Designing a Minibinder for RecX

The target is regulatory protein RecX from Gammaproteobacteria.

Target sequence: MEAQQEIREKVMQLLARREYSARELSVKLSAKYDPELVEQVLMQMAERGLQSDARFAVNLVRGRINQGHGLIRIQSELKQKGIDQDTIQQALEANPVDWFEQAVATCQRRFGIKRDTDIKTRAKQMRFLQYRGFTLDQINHALKFDPADQYDPYDP

Starting binder sequence: SRRESIAEVENMQESALRMIDWYVAGARDEESRRRRAEDERFYRAALEIARRARERAKRAGRPFGEIERALERIQRALDRGIFAD

The predicted pose of the binder on its target:
């Protein structure tokens, strides 16, 4: 079937550029092609291991960690992409991160290392970290972090 | 002229290798050999993607030896007529 082959080649081209979730591909291709044909092709691609929600989720988690995103936002994005809870959990386990330290690093990257911050500045930092998807406990940890407590073996 | 990210280059090679490995493994199976001509357009698309992946890796200064060996393996199979109708 020419339509089925067109779908197959389009899916291959998309997967060559990056990983996609099955839902992403379904939405993208069903705009032009018969949804039942799209589903048949996607099932074949998943069976053959060419498309994988698991690989998609692992790659998305890694990329969002590198962007300074928190756990809540990452989980929400994966759910929006159609990834089930077990696959989300496996992707998080494949990217072991101390989310408390992630919140510290994300805060420092945006606001720098500041020692004497006023209430207005701390409120701004809290809203930013909430937007990035950190939990309240992680935000509180990041706002209490004191870089002066870190040991430096080269500082006499 | 945007430069490809390392992640995009590595993803293209990994994806092409998965397409090639699946097809080569299927070519050794008797049922898959019988259906080989039916999948020829898939195979040709996978080869084109693999050639582009190699060239993108070369331009990006990334390792491409695995994809190059896979392409050489398939070229020998083509020279023997493994995909003939």
């Amino acid at each position: 079937m020419e339509a089925q082959q067109e779908i197959r080649e389009k899916v291959m081209q998309l997967l060559a550029r990056r990983e996609y979730s099955a839902r992403e591909l379904s939405v993208k291709l069903s705009a032009k092609y018969d949804p039942e044909l799209v589903e048949q092709v996607l099932m074949q691609m998943a069976e053959r291991g060419l498309q994988s929600d698991a690989r998609f989720a692992v790659n998305l988690v890694r990329g969002r960690i590198n962007q300074g995103h928190g756990l809540i936002r990452i989980q929400s994005e994966l759910k929006q992409k159609g990834i089930d809870q077990d696959t989300i959990q496996q992707a998080l386990e494949a990217n072991p991160v101390d989310w408390f330290e992630q919140a510290v690093a994300t805060c420092q990257r945006r606001f720098g290392i500041k020692r004497d911050t006023d209430i207005k500045t701390r409120a701004k930092q809290m809203r930013f970290l909430q937007y990035r998807g950190f939990t309240l406990d992680q935000i509180n940890h990041a706002l209490k972090f004191d870089p002066a407590d870190q040991y430096d073996p080269y500082d006499p | 002229s945007r430069r490809e990210s390392i992640a995009e280059v590595e993803n293209m090679q990994e994806s092409a290798l998965r397409m090639i490995d699946w097809y080569v493994a299927g070519a050794r199976d008797e049922e898959s050999r019988r259906r080989r001509a039916e999948d020829e357009r898939f195979y040709r698309a996978a080869l084109e993607i693999a050639r582009r992946a190699r060239e993108r890796a070369k331009r990006a200064g990334r390792p491409f030896g695995e994809i190059e060996r896979a392409l050489e393996r398939i070229q020998r199979a083509l020279d023997r007529g493994i995909f003939a109708d």

All structures and binding outcomes here are computed predictions, not measurements.

Step 1. Does the binder with N11M and R18Y lose or gain affinity relative to the starting design?

Prediction: It loses a great deal, and no reliable complex emerges. In the starting binder's first helix, N11 hydrogen-bonds to the backbone of target L15, A16 and R17, while binder R18 forms a salt bridge with target E19. Methionine lacks the amide and tyrosine the charge, so either mutation could be responsible.

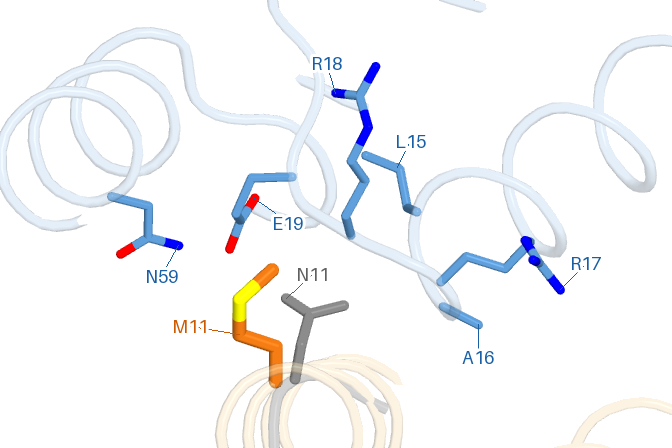
N11M, overlaid on the earlier pose, with the old side chain gray, the new one orange and target residues, including L15, A16 and R17, blue. Each close-up shows one of several predicted models, with close polar atoms joined by dashes; the text counts only contacts that most of the models share.

Step 2. What's the verdict on A45S?

Prediction: Neutral, with binding about the same. Alanine and serine at this position in the binder's third helix both rest against target M12, so either small side chain seems to fit. The starting design is kept.

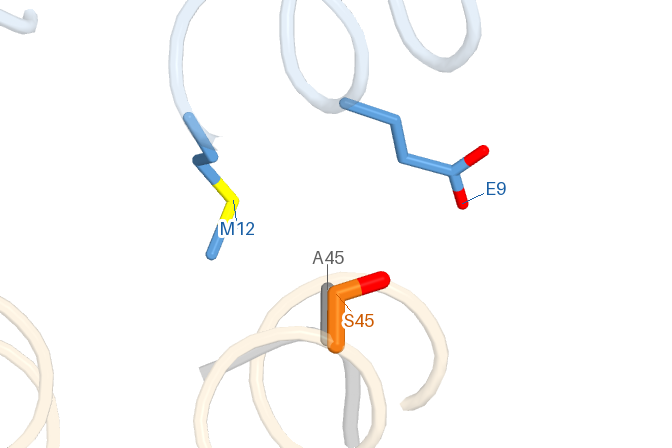
A45S beside target E9 and M12.

Step 3. How would you describe the impact of S5T and M19F on binding?

Prediction: Negligible, most likely. Binder position 5 lies in a loop and makes no lasting target contact as either residue. In the first helix, F19 covers target M12 and L50 as methionine did, preserving a hydrophobic contact. Neither mutation is adopted here.

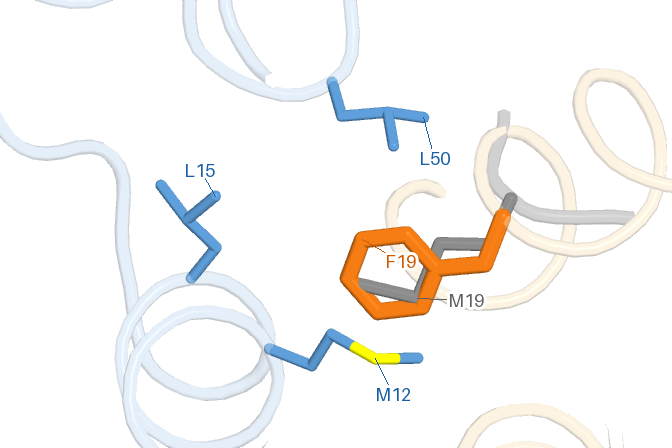
M19F with target M12, L15 and L50.

Step 4. Where does the variant with E8L and R18I stand relative to the best design so far?

Prediction: Far behind, with no dependable placement on the target. Binder E8, in the first helix, only grazes target R17, whereas binder R18 pairs with target E19 and lies against target R55. Losing the arginine seems the likelier cause, but this step does not separate the two mutations.

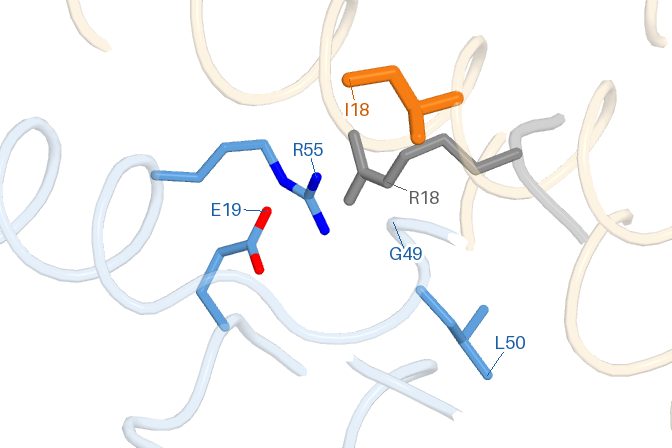
R18I near target E19, G49, L50 and R55.

Step 5. What's the effect of W22F on binding?

Prediction: Strongly negative. W22, in the binder's first helix, leans on target R48; with phenylalanine, the bound arrangement becomes uncertain. Tryptophan offers arginine a broader aromatic face, and the starting design may be unable to spare that surface.

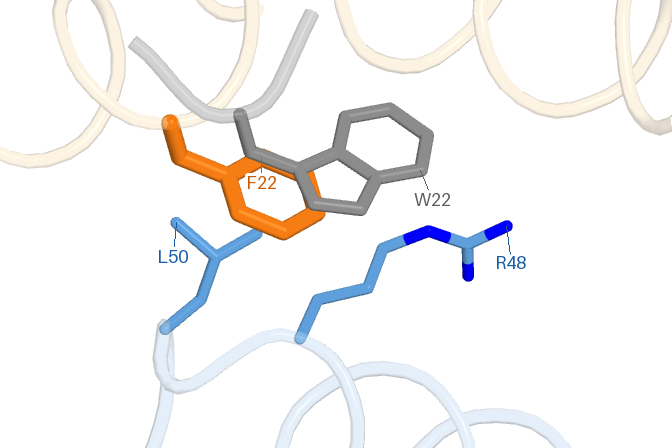
W22F beside target R48 and L50.

Step 6. Does combining N11S with R18K enhance binding?

Prediction: No, it greatly reduces binding, and the binder has no clear position on the target. Both mutations look conservative. However, serine may be too short to reproduce asparagine's hydrogen bonds to the target backbone, and lysine keeps the charge but changes the geometry offered to target E19. Either difference could matter.

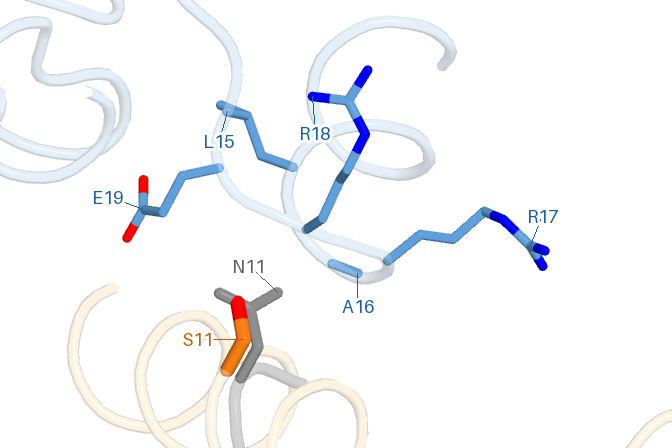
N11S, overlaid on the earlier pose, with target L15 through E19.

Step 7. Does the variant with R18P and I49V lose or gain affinity?

Prediction: It loses heavily, leaving no trustworthy model of the complex. Proline cannot form the salt bridge to target E19 and tends to disrupt helices. In the binder's third helix, valine shortens a side chain that touches target M12. Their separate effects are unknown.

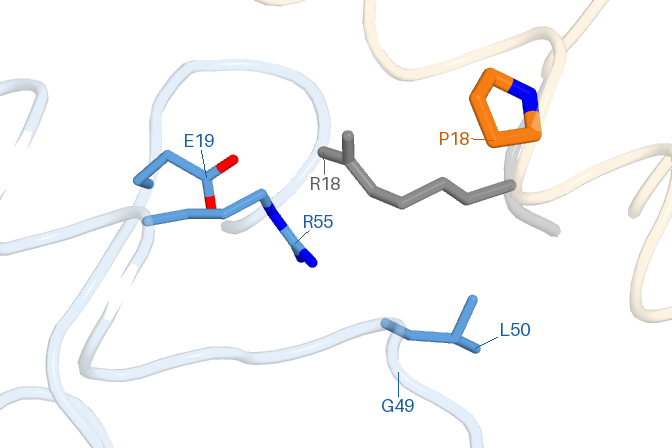
R18P, overlaid on the earlier pose, near target E19 and R55.

Step 8. What's the verdict on S15Y with F42V?

Prediction: Unfavourable, with much weaker binding and no well-defined complex. Binder S15, in the first helix, hydrogen-bonds to the backbone of target L15, a close approach that tyrosine could crowd. Binder F42, in the third helix, covers target M12 and L50, and valine offers less hydrophobic surface. Both changes may contribute.

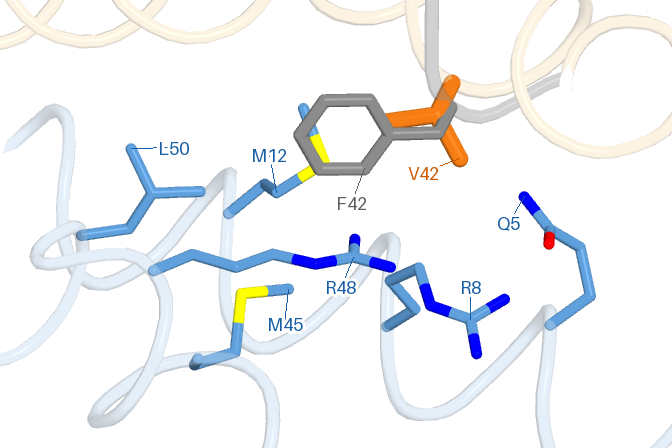
F42V among target residues including R8, M12 and L50.

Step 9. How would you describe the impact of W22A?

Prediction: Strongly negative, most likely. Alanine removes the entire ring system that lay against target R48, and the binder can no longer be placed with confidence. Together with step 5, this suggests that the starting design depends on the large side chain.

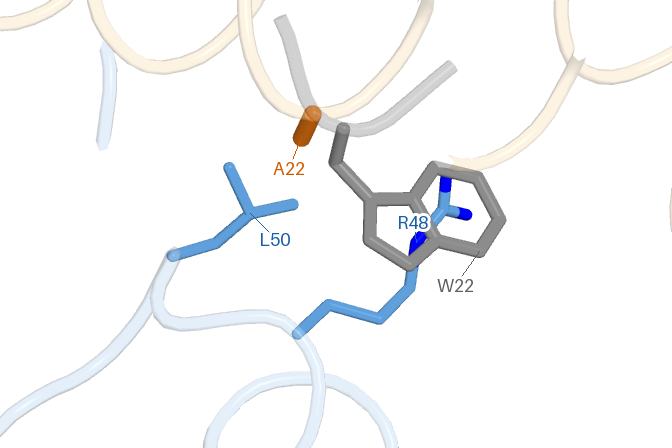
W22A with target R48 and L50.

Step 10. Where does M19F combined with A45S stand relative to the best design so far, still the starting sequence?

Prediction: Far ahead, and both mutations are carried forward. Binder F19 still meets target M12 and L50, and binder S45 still meets target M12. Nearby, binder R41 gains a salt bridge to target E9.

A45S alone changed little, as did M19F alongside S5T, so the benefit appears to need the pair. An aromatic ring and a small polar side chain may together improve the fit around target M12, although their unchanged contact partners do not reveal how.

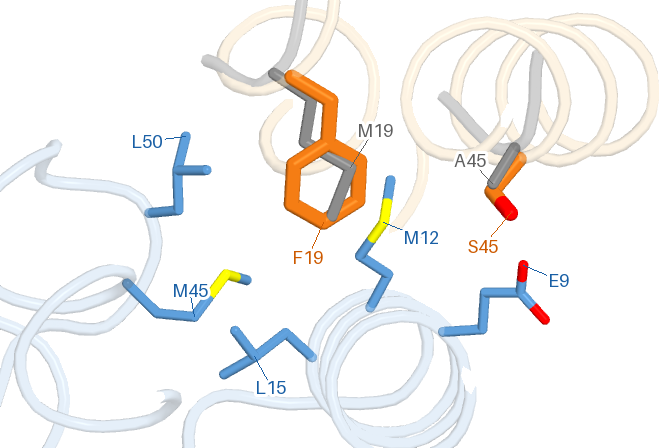
M19F and A45S with target residues including E9, M12 and L50.

Step 11. What's the effect of F19M and W22A on this new design?

Prediction: Strongly negative. Binder M19 keeps target M12 and L50 and adds A16, while binder A22 keeps target R48 and adds L50. Binder D39 gains a salt bridge to target R48, but binder N11 loses its hydrogen bond to target L15.

Touching more residues need not mean fitting better. F19M alone recreates the step 2 variant, which only matched the start, so the reversal could explain the drop even without the loss of tryptophan.

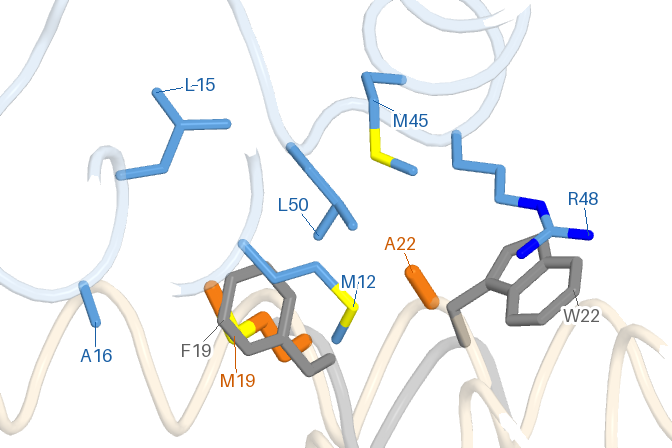
F19M and W22A near target M12, A16, R48 and L50.

Step 12. Does N11E with F19M enhance binding?

Prediction: No, it sharply reduces binding, and no convincing bound structure appears. Unlike asparagine, a charged glutamate side chain cannot donate hydrogen bonds to the target's backbone carbonyls. F19M also breaks up the pair from step 10, so the loss cannot be assigned to N11E alone.

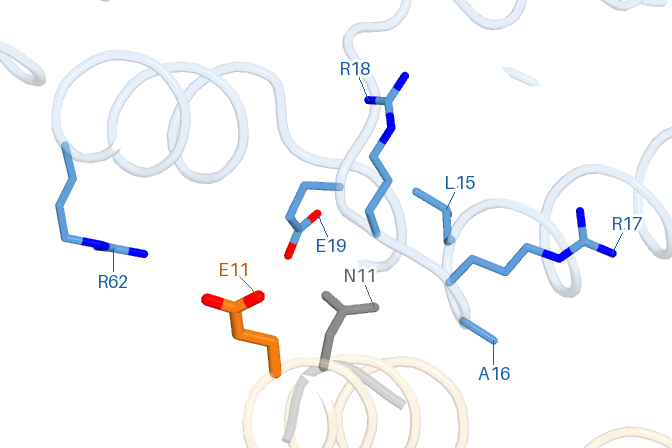
N11E, overlaid on the earlier pose, with target L15 through E19 and R62.

Step 13. Does the I49E variant lose or gain affinity?

Prediction: It loses substantially, and its placement becomes unreliable. In the best design so far, binder I49 nestles against target M12, Q13 and A16. Glutamate would bring a charge into this largely nonpolar patch, probably shedding water without finding an opposite charge in return.

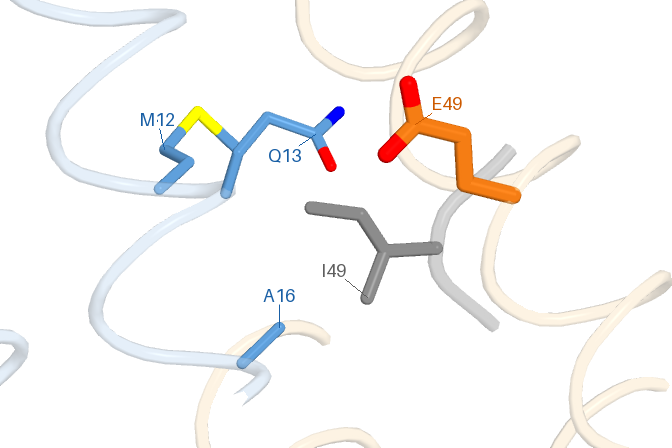
I49E, overlaid on the earlier pose, beside target M12, Q13 and A16.

Step 14. What's the verdict on L17I?

Prediction: Favourable: binding improves, and L17I joins M19F and A45S. Neither leucine nor isoleucine at this first-helix position consistently touches the target, so the contacts do not explain the gain. A change in the binder's internal packing is one possibility.

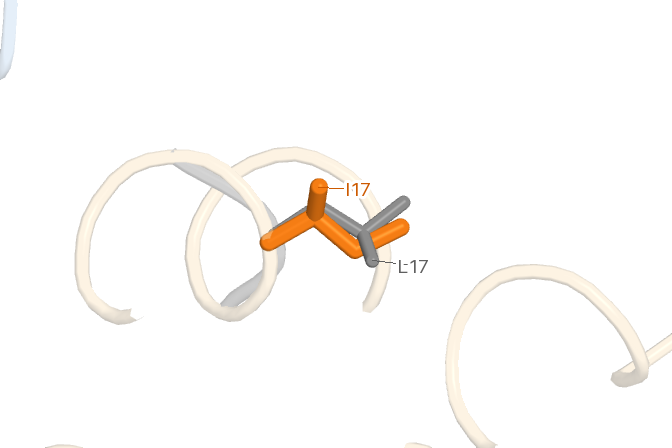
L17I, with no target residue close enough to be drawn.

Step 15. How would you describe the impact of W22F on the design carrying I17, F19 and S45?

Prediction: Negligible, most likely, and W22 stays. Both aromatic side chains lie against target R48 and L50. The same mutation was very damaging in step 5, which suggests that the intervening changes have made the interface less dependent on the larger ring.

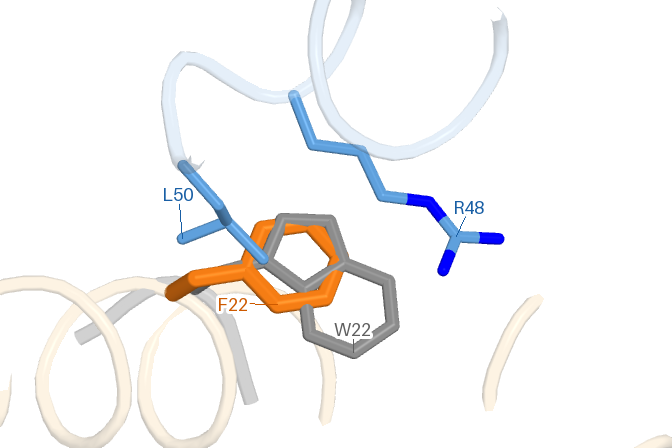
W22F next to target R48 and L50.

Step 16. Where does the variant with F19M and F42V stand relative to the best design so far?

Prediction: Far behind. Binder M19 retains target M12 and L50, while binder V42 retains target R8 and M12 but no longer reaches L50. Binder E38 gains a backbone hydrogen bond to target Q5, and binder R41 loses its contact with that residue. Removing both aromatic rings probably leaves the hydrophobic patch less well filled, though the share of each is unresolved.

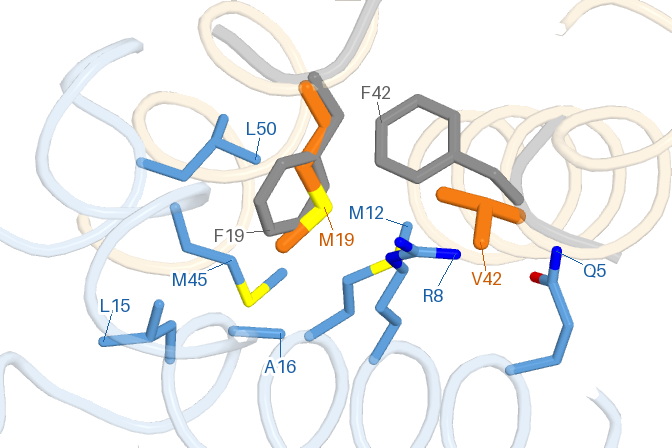
F42V and F19M with target residues including Q5, R8, M12 and L50.

Step 17. What's the effect of W22F together with R41P?

Prediction: Strongly negative. Binder F22 keeps the contacts with target R48 and L50. In the third helix, binder R41 had touched target Q5 and formed a salt bridge with target E9; proline touches target R8 instead. Binder N11 also loses its hydrogen bonds to target L15 and A16 and its contact with target R18. New contacts from binder S15, F19 and D39 to target A16, L15 and R48, respectively, do not compensate.

Since W22F alone was neutral in this design, R41P is the likely cause, perhaps through both lost charge and a distorted helix.

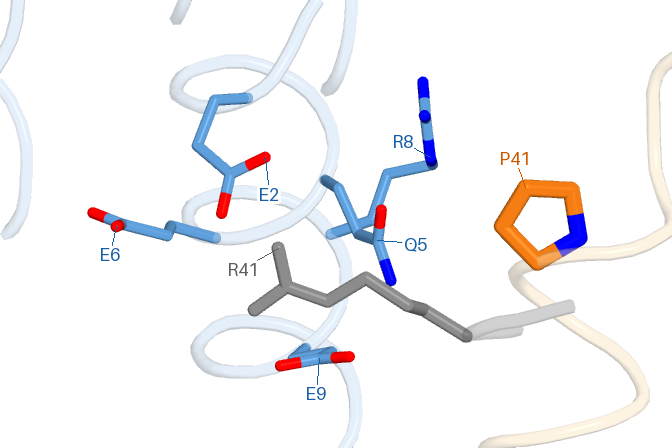
R41P with target E2, Q5, E6, R8 and E9.

Step 18. Does combining E30P with L78R enhance binding?

Prediction: Yes, it enhances binding, and both mutations are kept. Binder positions 30 and 78 sit in the second and fourth helices, with no persistent target contact before or after. The contacts therefore leave the gain unexplained, and neither mutation can be credited separately.

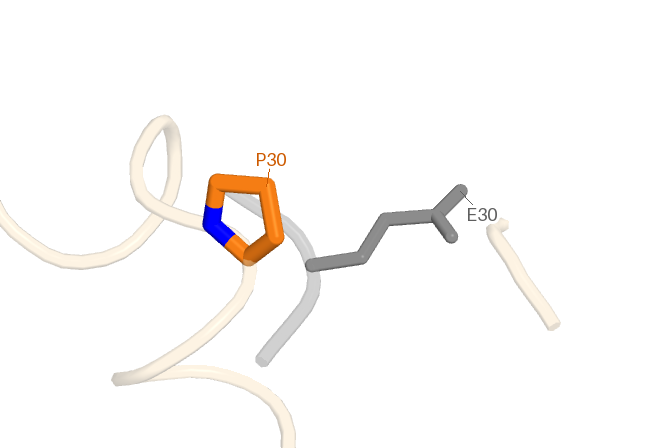
E30P, with no target residue near enough to be shown.

The best design overall carries L17I, M19F, E30P, A45S and L78R, and is predicted to bind far better than the start, with a confidently modelled interface.

Final binder sequence: SRRESIAEVENMQESAIRFIDWYVAGARDPESRRRRAEDERFYRSALEIARRARERAKRAGRPFGEIERALERIQRARDRGIFAD

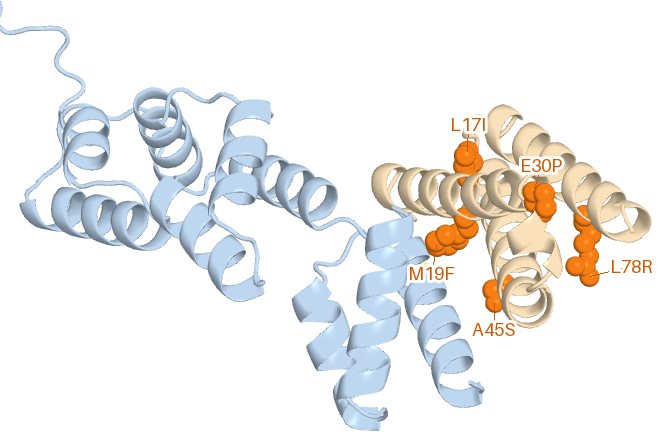
The final complex, with the target pale blue, the binder pale orange and side chains that differ from the start as orange spheres.

The predictions favor a binder whose first and third helices enclose the hydrophobic patch around target M12 and L50. That means aromatic F19 paired with small S45, supported by bulky F42 and nonpolar I49. Binder position 22 suits an aromatic ring against target R48: tryptophan serves throughout, while phenylalanine is tolerated only in an improved design.

Around that patch, the predictions favor keeping the binder's N11 amide and small S15 hydroxyl for hydrogen bonds to the target backbone. In the final model, binder R18 pairs with target E19, binder R41 with target E2 and E9, and binder E38 with target R8 and R48. The case for binder N11, S15, R18 and F42 rests on contacts and paired mutations, and that for E38 on contacts alone.

The predictions argue against a negative charge at binder position 49, proline in the contacting helices, and trimming the aromatic residues to small side chains. They also favor retaining I17 and the P30 and R78 pair, although these make no steady contact with RecX.